User: The target is a bacterial STAS domain-containing protein, possibly just one domain of it, and the binder is an antibody Fv.

Target: MPIEYRKNLAVLTDNVTVEEAEGLLGWVQERPEARVDLAGCQHLHTAVLQVLMAADLRVTAWPADAELTAWLRTVLRDRQAA

Starting Fv: VH: QVQLQESGPGLVKPSETLSLTCTVSGFKIRHFLIHWVRQAPGKGLEWLGVISSVQNTFYNTPFTSRLTISVDTSKNQFSLKLSSVTAADTAVYYCARLIILYFGHWGQGTLVTVSS VL: EIVLTQSPDFQSVTPKEKVTITCRASQSVGSTLHWYQQKPDQSPKLLIKHASTLVSGIPSRFSGSGSGTDFTLTINSLEAEDAATYYCQQSESLPSTFGQGTKLEIK

Here is the predicted structure of the unmutated complex.
């Protein structure tokens, strides 16, 4: 399962493909306190990335791959409650 | 009904800054991306960059030093600024809403001419 | 950056003929390639999404096929209103890119 959905947490693992993007979008749209765990993510399709870019969500853990993490941090600004 | 509308000055002098706005309506801007695309007269479409309502951005490589895209969520407005313009920046500028991977809704476009 | 090359650049066509436009990607884009129609002085209009899915409201004479690097837009029986410029667009990676366009004219 590339994405495991818990109450307010989506866990992305391995290769998260284009097929996951619409489900993730719908899930995030219903959850104002959505969070995402990327620790096990090795790759994600740009459709999934763009859902993450659009959402106001918190990244609870970044990928183990340092290059992927560095790149994602340039396009995903970490959002915190005020 | 989803609507996007570009606006701007129409004429900009070389070396100055081009400034445009895209006003949107008919949808909540949360969870959508707005992309900017331009088209030089008689030429094809060129992707410029993208922004979300929480200011996540990505710019196409040739424009990273000159392009700034921003959002004012209170006005449902997205803005584009392109500095140090030349005649090569003369184009129709579009804003478009991304639906996952494709541009289902486009503004009408606004022509910007760079001329002395 | 992924480069999309369309063929032909221009074609003069007779109504009711079959028209084929190709788009070749410099590297695989899977099926994340989309087709747009643009008429003079109008914004682009989405025809085909995800290589082969016809958008609601688009006439069934339009179809798309392909995956990976080679894609085709087909108009099975050209109508006069189909005179326009057609673009492919990849969304496999950022930056998103467009083909250079194919202009169709009516003879």
């Amino acid at each position: 399962m590339p994405i495991e959905y818990r109450k307010n947490l989506a866990v992305l693992t391995d290769n998260v493909t284009v097929e996951e993007a619409e489900g993730l979008l719908g899930w995030v749209q219903e959850r104002p306190e959505a969070r995402v765990d990327l620790a096990g993510c090795q790759h994600l399709h740009t459709a999934v990335l763009q859902v993450l870019m659009a959402a106001d969500l918190r990244v609870t853990a970044w990928p183990a791959d340092a290059e992927l993490t560095a790149w994602l941090r340039t396009v995903l600004r970490d959002r915190q409650a005020a | 009904q989803v609507q996007l509308q570009e606006s701007g000055p129409g004429l900009v002098k070389p070396s100055e800054t081009l400034s445009l706005t895209c006003t949107v309506s008919g949808f909540k801007i949360r969870h959508f991306l707005i992309h900017w695309v331009r088209q030089a007269p008689g030429k094809g479409l060129e992707w410029l960059g993208v922004i979300s309502s929480v200011q996540n951005t990505f710019y196409n490589t040739p424009f990273t030093s000159r392009l700034t895209i921003s959002v004012d969520t209170s006005k449902n407005q997205f803005s584009l600024k392109l500095s140090s313009v030349t005649a090569a920046d003369t184009a129709v500028y579009y804003c478009a809403r991304l639906i996952i991977l494709y541009f289902g809704h486009w503004g009408q476009g606004t022509l910007v001419t760079v001329s002395s | 950056e992924i480069v999309l090359t369309q063929s032909p650049d221009f074609q003069s066509v007779t109504p009711k003929e079959k028209v084929t436009i190709t788009c070749r990607a410099s590297q695989s884009v899977g099926s994340t390639l989309h087709w747009y129609q643009q008429k003079p002085d109008q914004s682009p209009k989405l025809l085909i999404k995800h290589a082969s899915t016809l958008v609601s409201g688009i006439p069934s004479r339009f179809s798309g096929s392909g995956s990976g690097t080679d894609f085709t837009l087909t108009i099975n029986s050209l109508e006069a209103e189909d005179a326009a410029t057609y673009y492919c667009q990849q969304s496999e990676s950022l930056p998103s890119t467009f083909g250079q366009g194919t202009k169709l004219e009516i003879k």

Where is the binding site?

Expert: It is a largely helical surface with adjoining loops. All structures and binding outcomes here are computed, not measured. Numbering runs sequentially along each chain, and antibody residues are marked VH or VL.

In CDR-H1, VH His31 rests on target Val28, Gln29 and Ala55, and VH Leu33 on Gln50, Met53 and Ala54. In CDR-H2, VH Ser52 and Asn56 hydrogen-bond to the target's backbone. CDR-H3 lays VH Leu98, Ile100 and Leu101 against the helices, while VL Glu92 in CDR-L3 meets target His45. Each mutant is compared with the parent, meaning the best design so far.

User: Is the Fv predicted to bind better with VH Ser52Tyr and VH Ile100Val?

Expert: No, far worse. In the parent, VH Ser52 hydrogen-bonds to the backbone of target Met53 and sits against Ala54, while VH Ile100 covers target Ala21, Glu22 and Leu25. The mutant cannot be placed reliably on the target. Tyrosine may be too bulky or valine too short, but their effects cannot be separated.

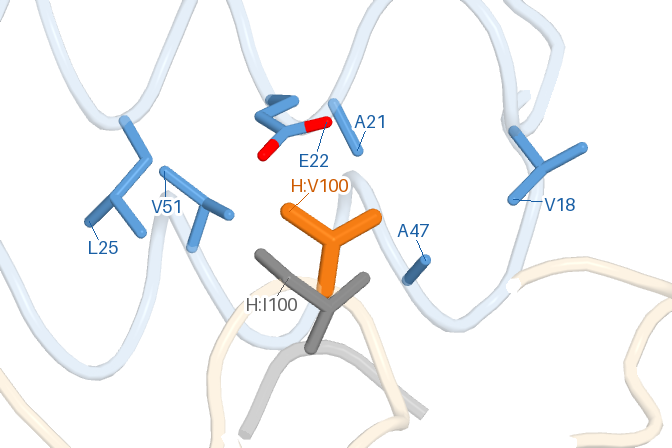
VH Ile100Val near target Ala21, Glu22 and Leu25, with the old side chain gray, the new one orange and target residues blue. Throughout, dashed lines are the polar contacts of just the one model drawn; only those that persist from model to model count as bonds in the text.

User: Gain, loss or no change from VH Leu33Gln with VL Glu92Ser?

Expert: A large predicted loss, with no trustworthy model of the complex. Glutamine puts a polar amide where leucine meets target Gln50, Met53 and Ala54, and serine may be too short to keep glutamate's hydrogen bond to target His45. Either could be responsible.

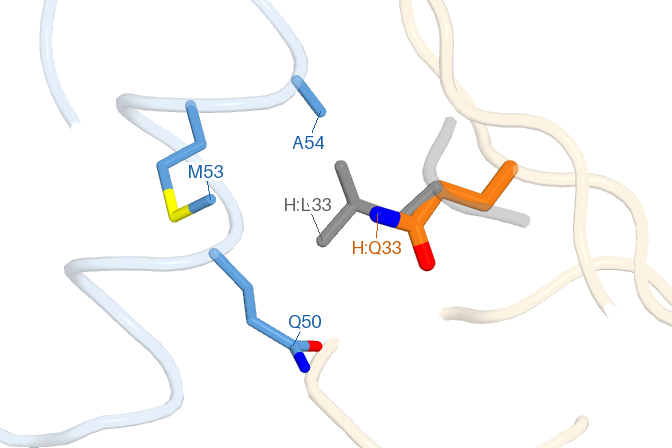
VH Leu33Gln beside target Gln50, Met53 and Ala54.

User: Does the VH Phe32Val mutant bind less well than the parent?

Expert: No, it is predicted to bind better, and it becomes the parent. Phenylalanine only grazes target Gln29 and Ala54, and valine only Ala54. Elsewhere, VH Phe58 gains contact with target Val75, while VH Ile100 leaves Ala21. A smaller side chain here in CDR-H1 may help indirectly, by letting the loops settle differently.

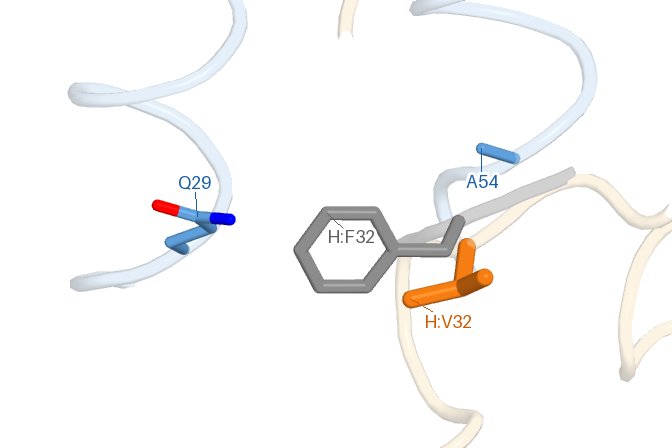
VH Phe32Val with target Gln29 and Ala54.

User: What's the binding verdict on VH Phe58Tyr?

Expert: Indifferent: no real change is predicted, so the parent stays. This CDR-H2 ring keeps its contact with target Val75 and, as tyrosine, also reaches Trp71. Both rings suit that nonpolar patch, and the hydroxyl seems to add little.

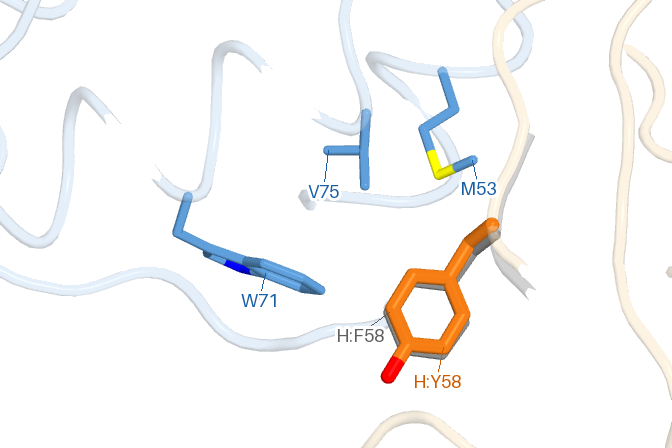
VH Phe58Tyr near target Met53, Trp71 and Val75.

User: If VH Asn56Tyr were the only difference from the parent, would binding remain the same?

Expert: No, it is predicted to fall sharply. Asparagine hydrogen-bonds to the backbone of target Met53 and Arg77. Tyrosine bonds instead to Arg79 and the Leu76 backbone, and loses touch with Val75. VH His31 also leaves target Val28, and VH Ser52 leaves Ala54. The large ring probably disturbs a close fit that the short amide allows, so new hydrogen bonds need not mean a better interface.

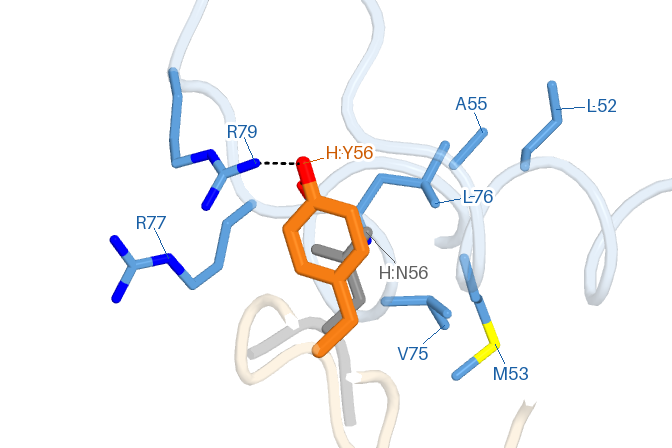
VH Asn56Tyr among target Met53, Val75, Leu76, Arg77 and Arg79.

User: Does the Fv bind better with VH Val54Ala and VL Ser91Thr?

Expert: No, the prediction is worse. VH Val54 touches target Asp56 and Arg79, whereas alanine reaches only Asp56. At VL position 91, serine and threonine both just brush target His45 and Thr46. The lost Arg79 contact is a plausible cause, though neither change is tested alone.

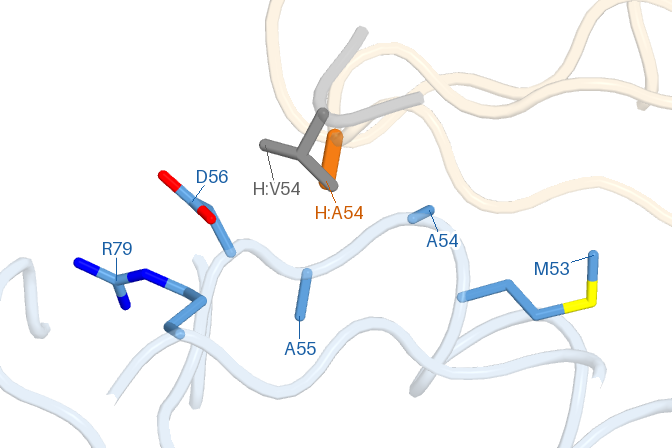
VH Val54Ala beside target Asp56 and Arg79.

User: Gain, loss or no change from VH Gln55Gly?

Expert: A predicted loss. In this parent, glutamine only skims target Arg77, as does glycine in the mutant, but neighboring VH Asn56 loses its contact with target Val75. Glycine makes a backbone more flexible, which may loosen CDR-H2.

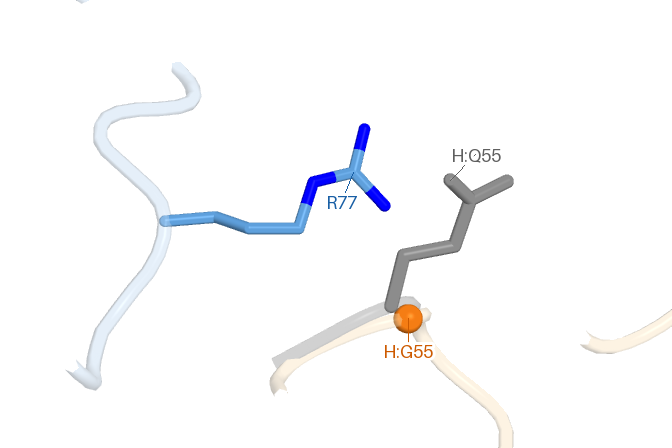
VH Gln55Gly with target Arg77.

User: Does the mutant with VH His31Tyr and VH Val54Tyr bind less well than the parent?

Expert: Yes, less well in the prediction. VH Tyr31 keeps target Gln29 and Ala55 but loses Val28. VH Tyr54 keeps target Asp56, trades Arg79 for Ala55, and bonds through its own backbone to Arg77. Meanwhile VH Ser52 slips off target Ala54, and VH Asn56 off Leu76. One or both rings may crowd their neighbors out of position.

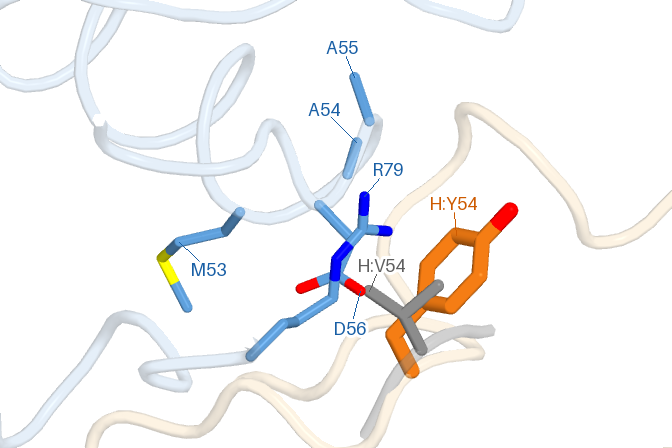
VH Val54Tyr near target Ala55, Asp56 and Arg79.

User: What's the verdict on VH Ser52Ile?

Expert: Unfavorable: much weaker predicted binding, and no dependable bound structure. Isoleucine lacks the hydroxyl that bonds to the backbone of target Met53, and adds branched bulk beside Ala54. This single change suggests the position needs something small and polar, which also fits the earlier mutant carrying tyrosine there.

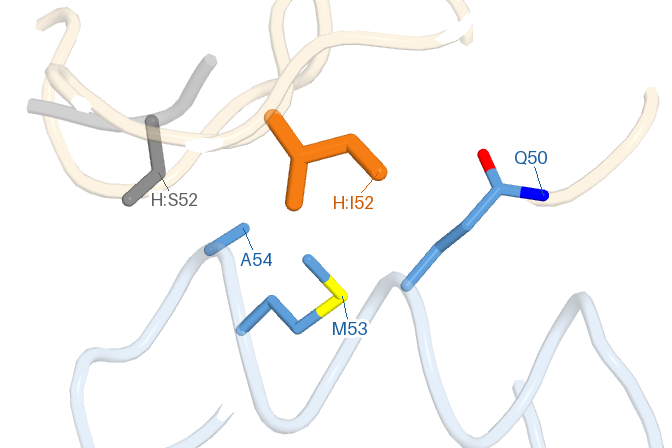
VH Ser52Ile beside target Gln50, Met53 and Ala54.

User: If VH Phe58Tyr and VH Gly104Asp were the only differences, would binding remain the same?

Expert: No, it is predicted to increase, and both changes enter the parent. VH Tyr58 lies on target Val75 as phenylalanine does, and VH position 104 has no consistent target contact before or after. Yet CDR-H3 engages differently: VH Ile100 gains target Ala21 and Ala47, and its backbone hydrogen-bonds to Gln50, while VH Leu98 eases off Gln50. Since Phe58Tyr alone makes no real difference, the aspartate appears to matter, alone or with the tyrosine, perhaps by shaping the loop.

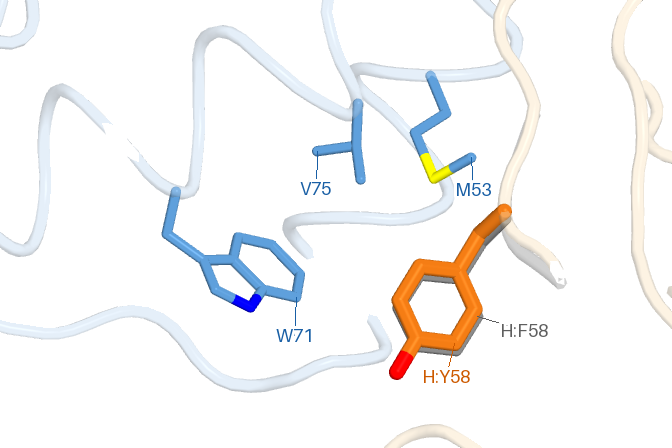
VH Phe58Tyr with target Met53, Trp71 and Val75.

User: Does the Fv bind better with VH Tyr58Pro and VH Leu101Pro?

Expert: No, it is predicted to be far worse, and its placement on the target becomes uncertain. In the parent, the tyrosine covers target Val75 and the leucine Ala47. Proline replaces those side chains, restricts the backbone and removes its NH, so either CDR-H2 or CDR-H3 could be distorted.

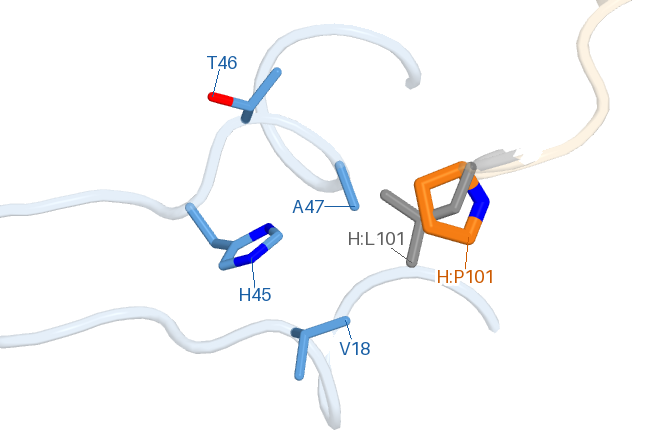
VH Leu101Pro near target Val18, His45, Thr46 and Ala47.

User: Gain, loss or no change from VH Val32Leu?

Expert: A loss in computed binding. Both residues only graze target Ala54. VH Leu101 picks up target Val18, but VH Ile100 loses Ala47 and its backbone bond to Gln50. With leucine and phenylalanine each trailing valine, this position seems to prefer a compact side chain.

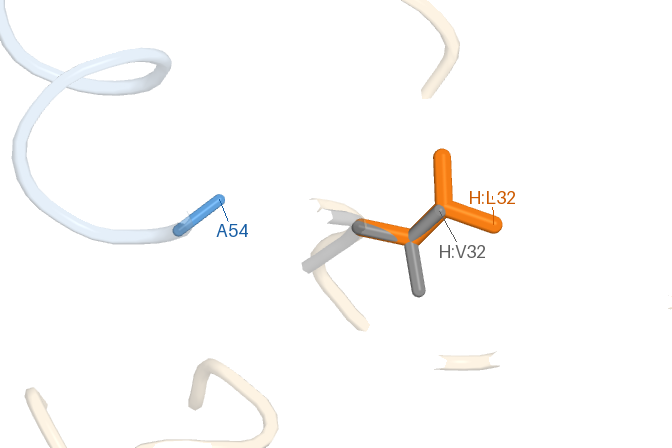
VH Val32Leu beside target Ala54.

User: Does the mutant with VH Asn56Ala and VH Leu101Val bind less well than the parent?

Expert: Yes, it is expected to bind less well. VH Ala56 still touches target Met53, but loses Val75 and the bonds to the Met53 and Arg77 backbone. VH Val101 keeps target Ala47. VH Leu98 returns to target Gln50, while VH Ile100 loses Ala47 and its Gln50 bond. The missing amide is a likely contributor, though valine may share the blame.

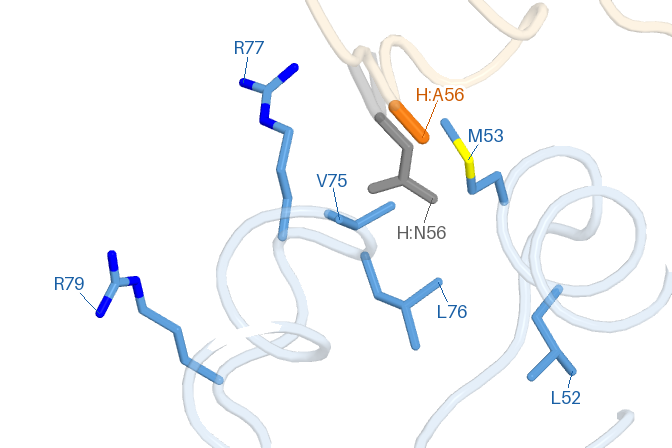
VH Asn56Ala among target Met53, Val75, Leu76 and Arg77.

User: What's the verdict on VL Glu92Lys with VL Leu94Asn?

Expert: Unfavorable: far weaker modelled binding. Lysine still lies against target His45 and bonds through its backbone to Thr46, but glutamate's hydrogen bond to His45 is gone. VL Asn94, like leucine, only skims target Thr46, Leu49 and Gln50. Again VH Leu98 regains target Gln50 as VH Ile100 loses its bond there. Reversing the charge beside a histidine may hurt, as may losing a hydrophobic side chain.

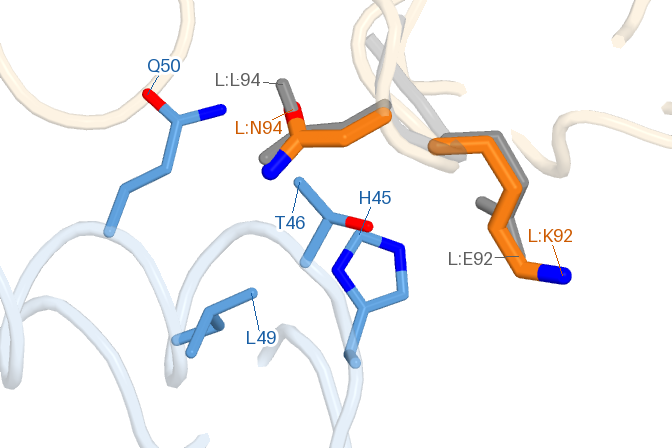
VL Glu92Lys and VL Leu94Asn with target His45, Thr46, Leu49 and Gln50.

User: If VH Leu98Tyr were the only difference, would binding remain the same?

Expert: Yes, it is predicted to stay about the same, and the parent is kept. Leucine hardly reaches target Gln50, whereas tyrosine presses against it and hydrogen-bonds to it. VH Leu101 also gains target Val18, but VH Ile100 loses Ala47 and its own Gln50 bond. The gains and losses appear to cancel.

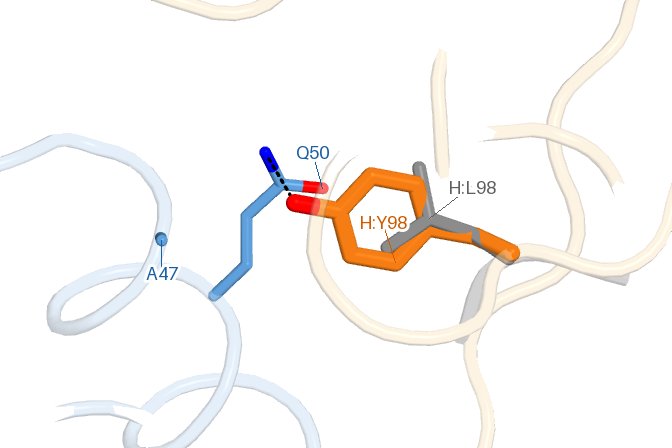
VH Leu98Tyr near target Ala47 and Gln50.

User: Does the Fv bind better with VL Pro95Leu?

Expert: Yes, better in the prediction, and this mutant becomes the parent. Neither residue makes lasting contact with the target, but neighboring VL Leu94 now settles onto target Gln50, Met53 and Trp71. Removing proline's constraint may let CDR-L3 bring that leucine closer.

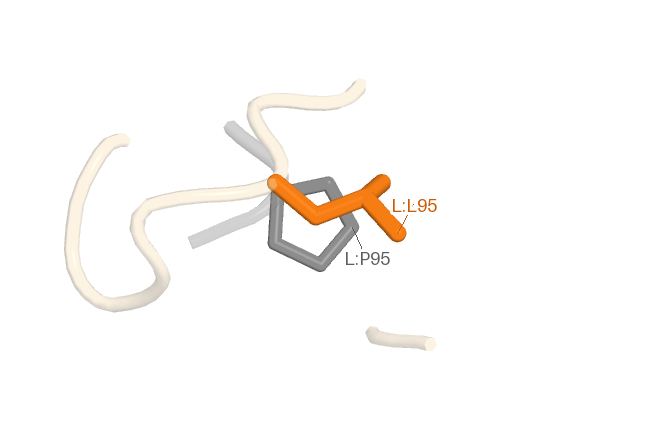
VL Pro95Leu, with no target residue near enough to be drawn.

User: Which design is best overall?

Expert: The one carrying VH Phe32Val, VH Phe58Tyr, VH Gly104Asp and VL Pro95Leu. Its predicted binding is far better than that of the starting Fv, and its interface is modelled with confidence.

Final Fv: VH: QVQLQESGPGLVKPSETLSLTCTVSGFKIRHVLIHWVRQAPGKGLEWLGVISSVQNTYYNTPFTSRLTISVDTSKNQFSLKLSSVTAADTAVYYCARLIILYFDHWGQGTLVTVSS VL: EIVLTQSPDFQSVTPKEKVTITCRASQSVGSTLHWYQQKPDQSPKLLIKHASTLVSGIPSRFSGSGSGTDFTLTINSLEAEDAATYYCQQSESLLSTFGQGTKLEIK

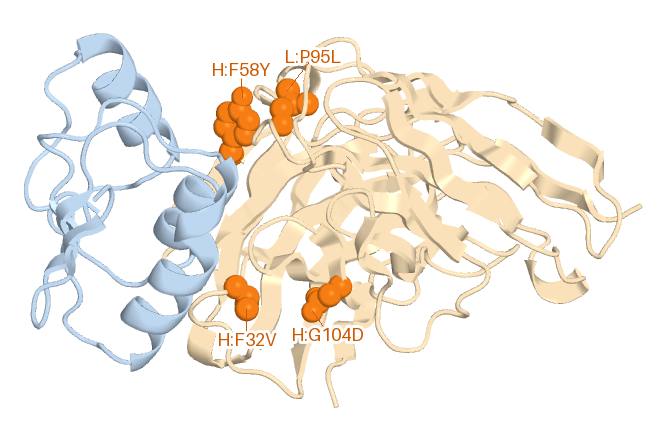
The whole final complex, with the target pale blue, the Fv pale orange and side chains that differ from the start as orange spheres.

User: What does this target want from a binder?

Expert: The predictions favor small polar side chains facing its backbone: VH Ser52 at target Met53, and VH Asn56 at Met53 and Arg77. They also support keeping VL Glu92 at target His45, though that evidence comes from paired changes.

Around these, they favor hydrophobic cover: VH Leu33 and VL Leu94 over target Gln50 and Met53, an aromatic ring at VH position 58 by target Trp71 and Val75, VH Ile100 on target Ala21 and Leu25, and VH Leu101 on Ala47. Residues with little or no contact count too, with compact VH Val32, VH Asp104 and VL Leu95 probably helping to position the loops.

They chiefly disfavor bulk at VH positions 52 and 56, along with larger residues at VH 32, glycine at VH 55, and prolines together at VH 58 and 101. Extra contacts do not reliably help when they displace existing ones.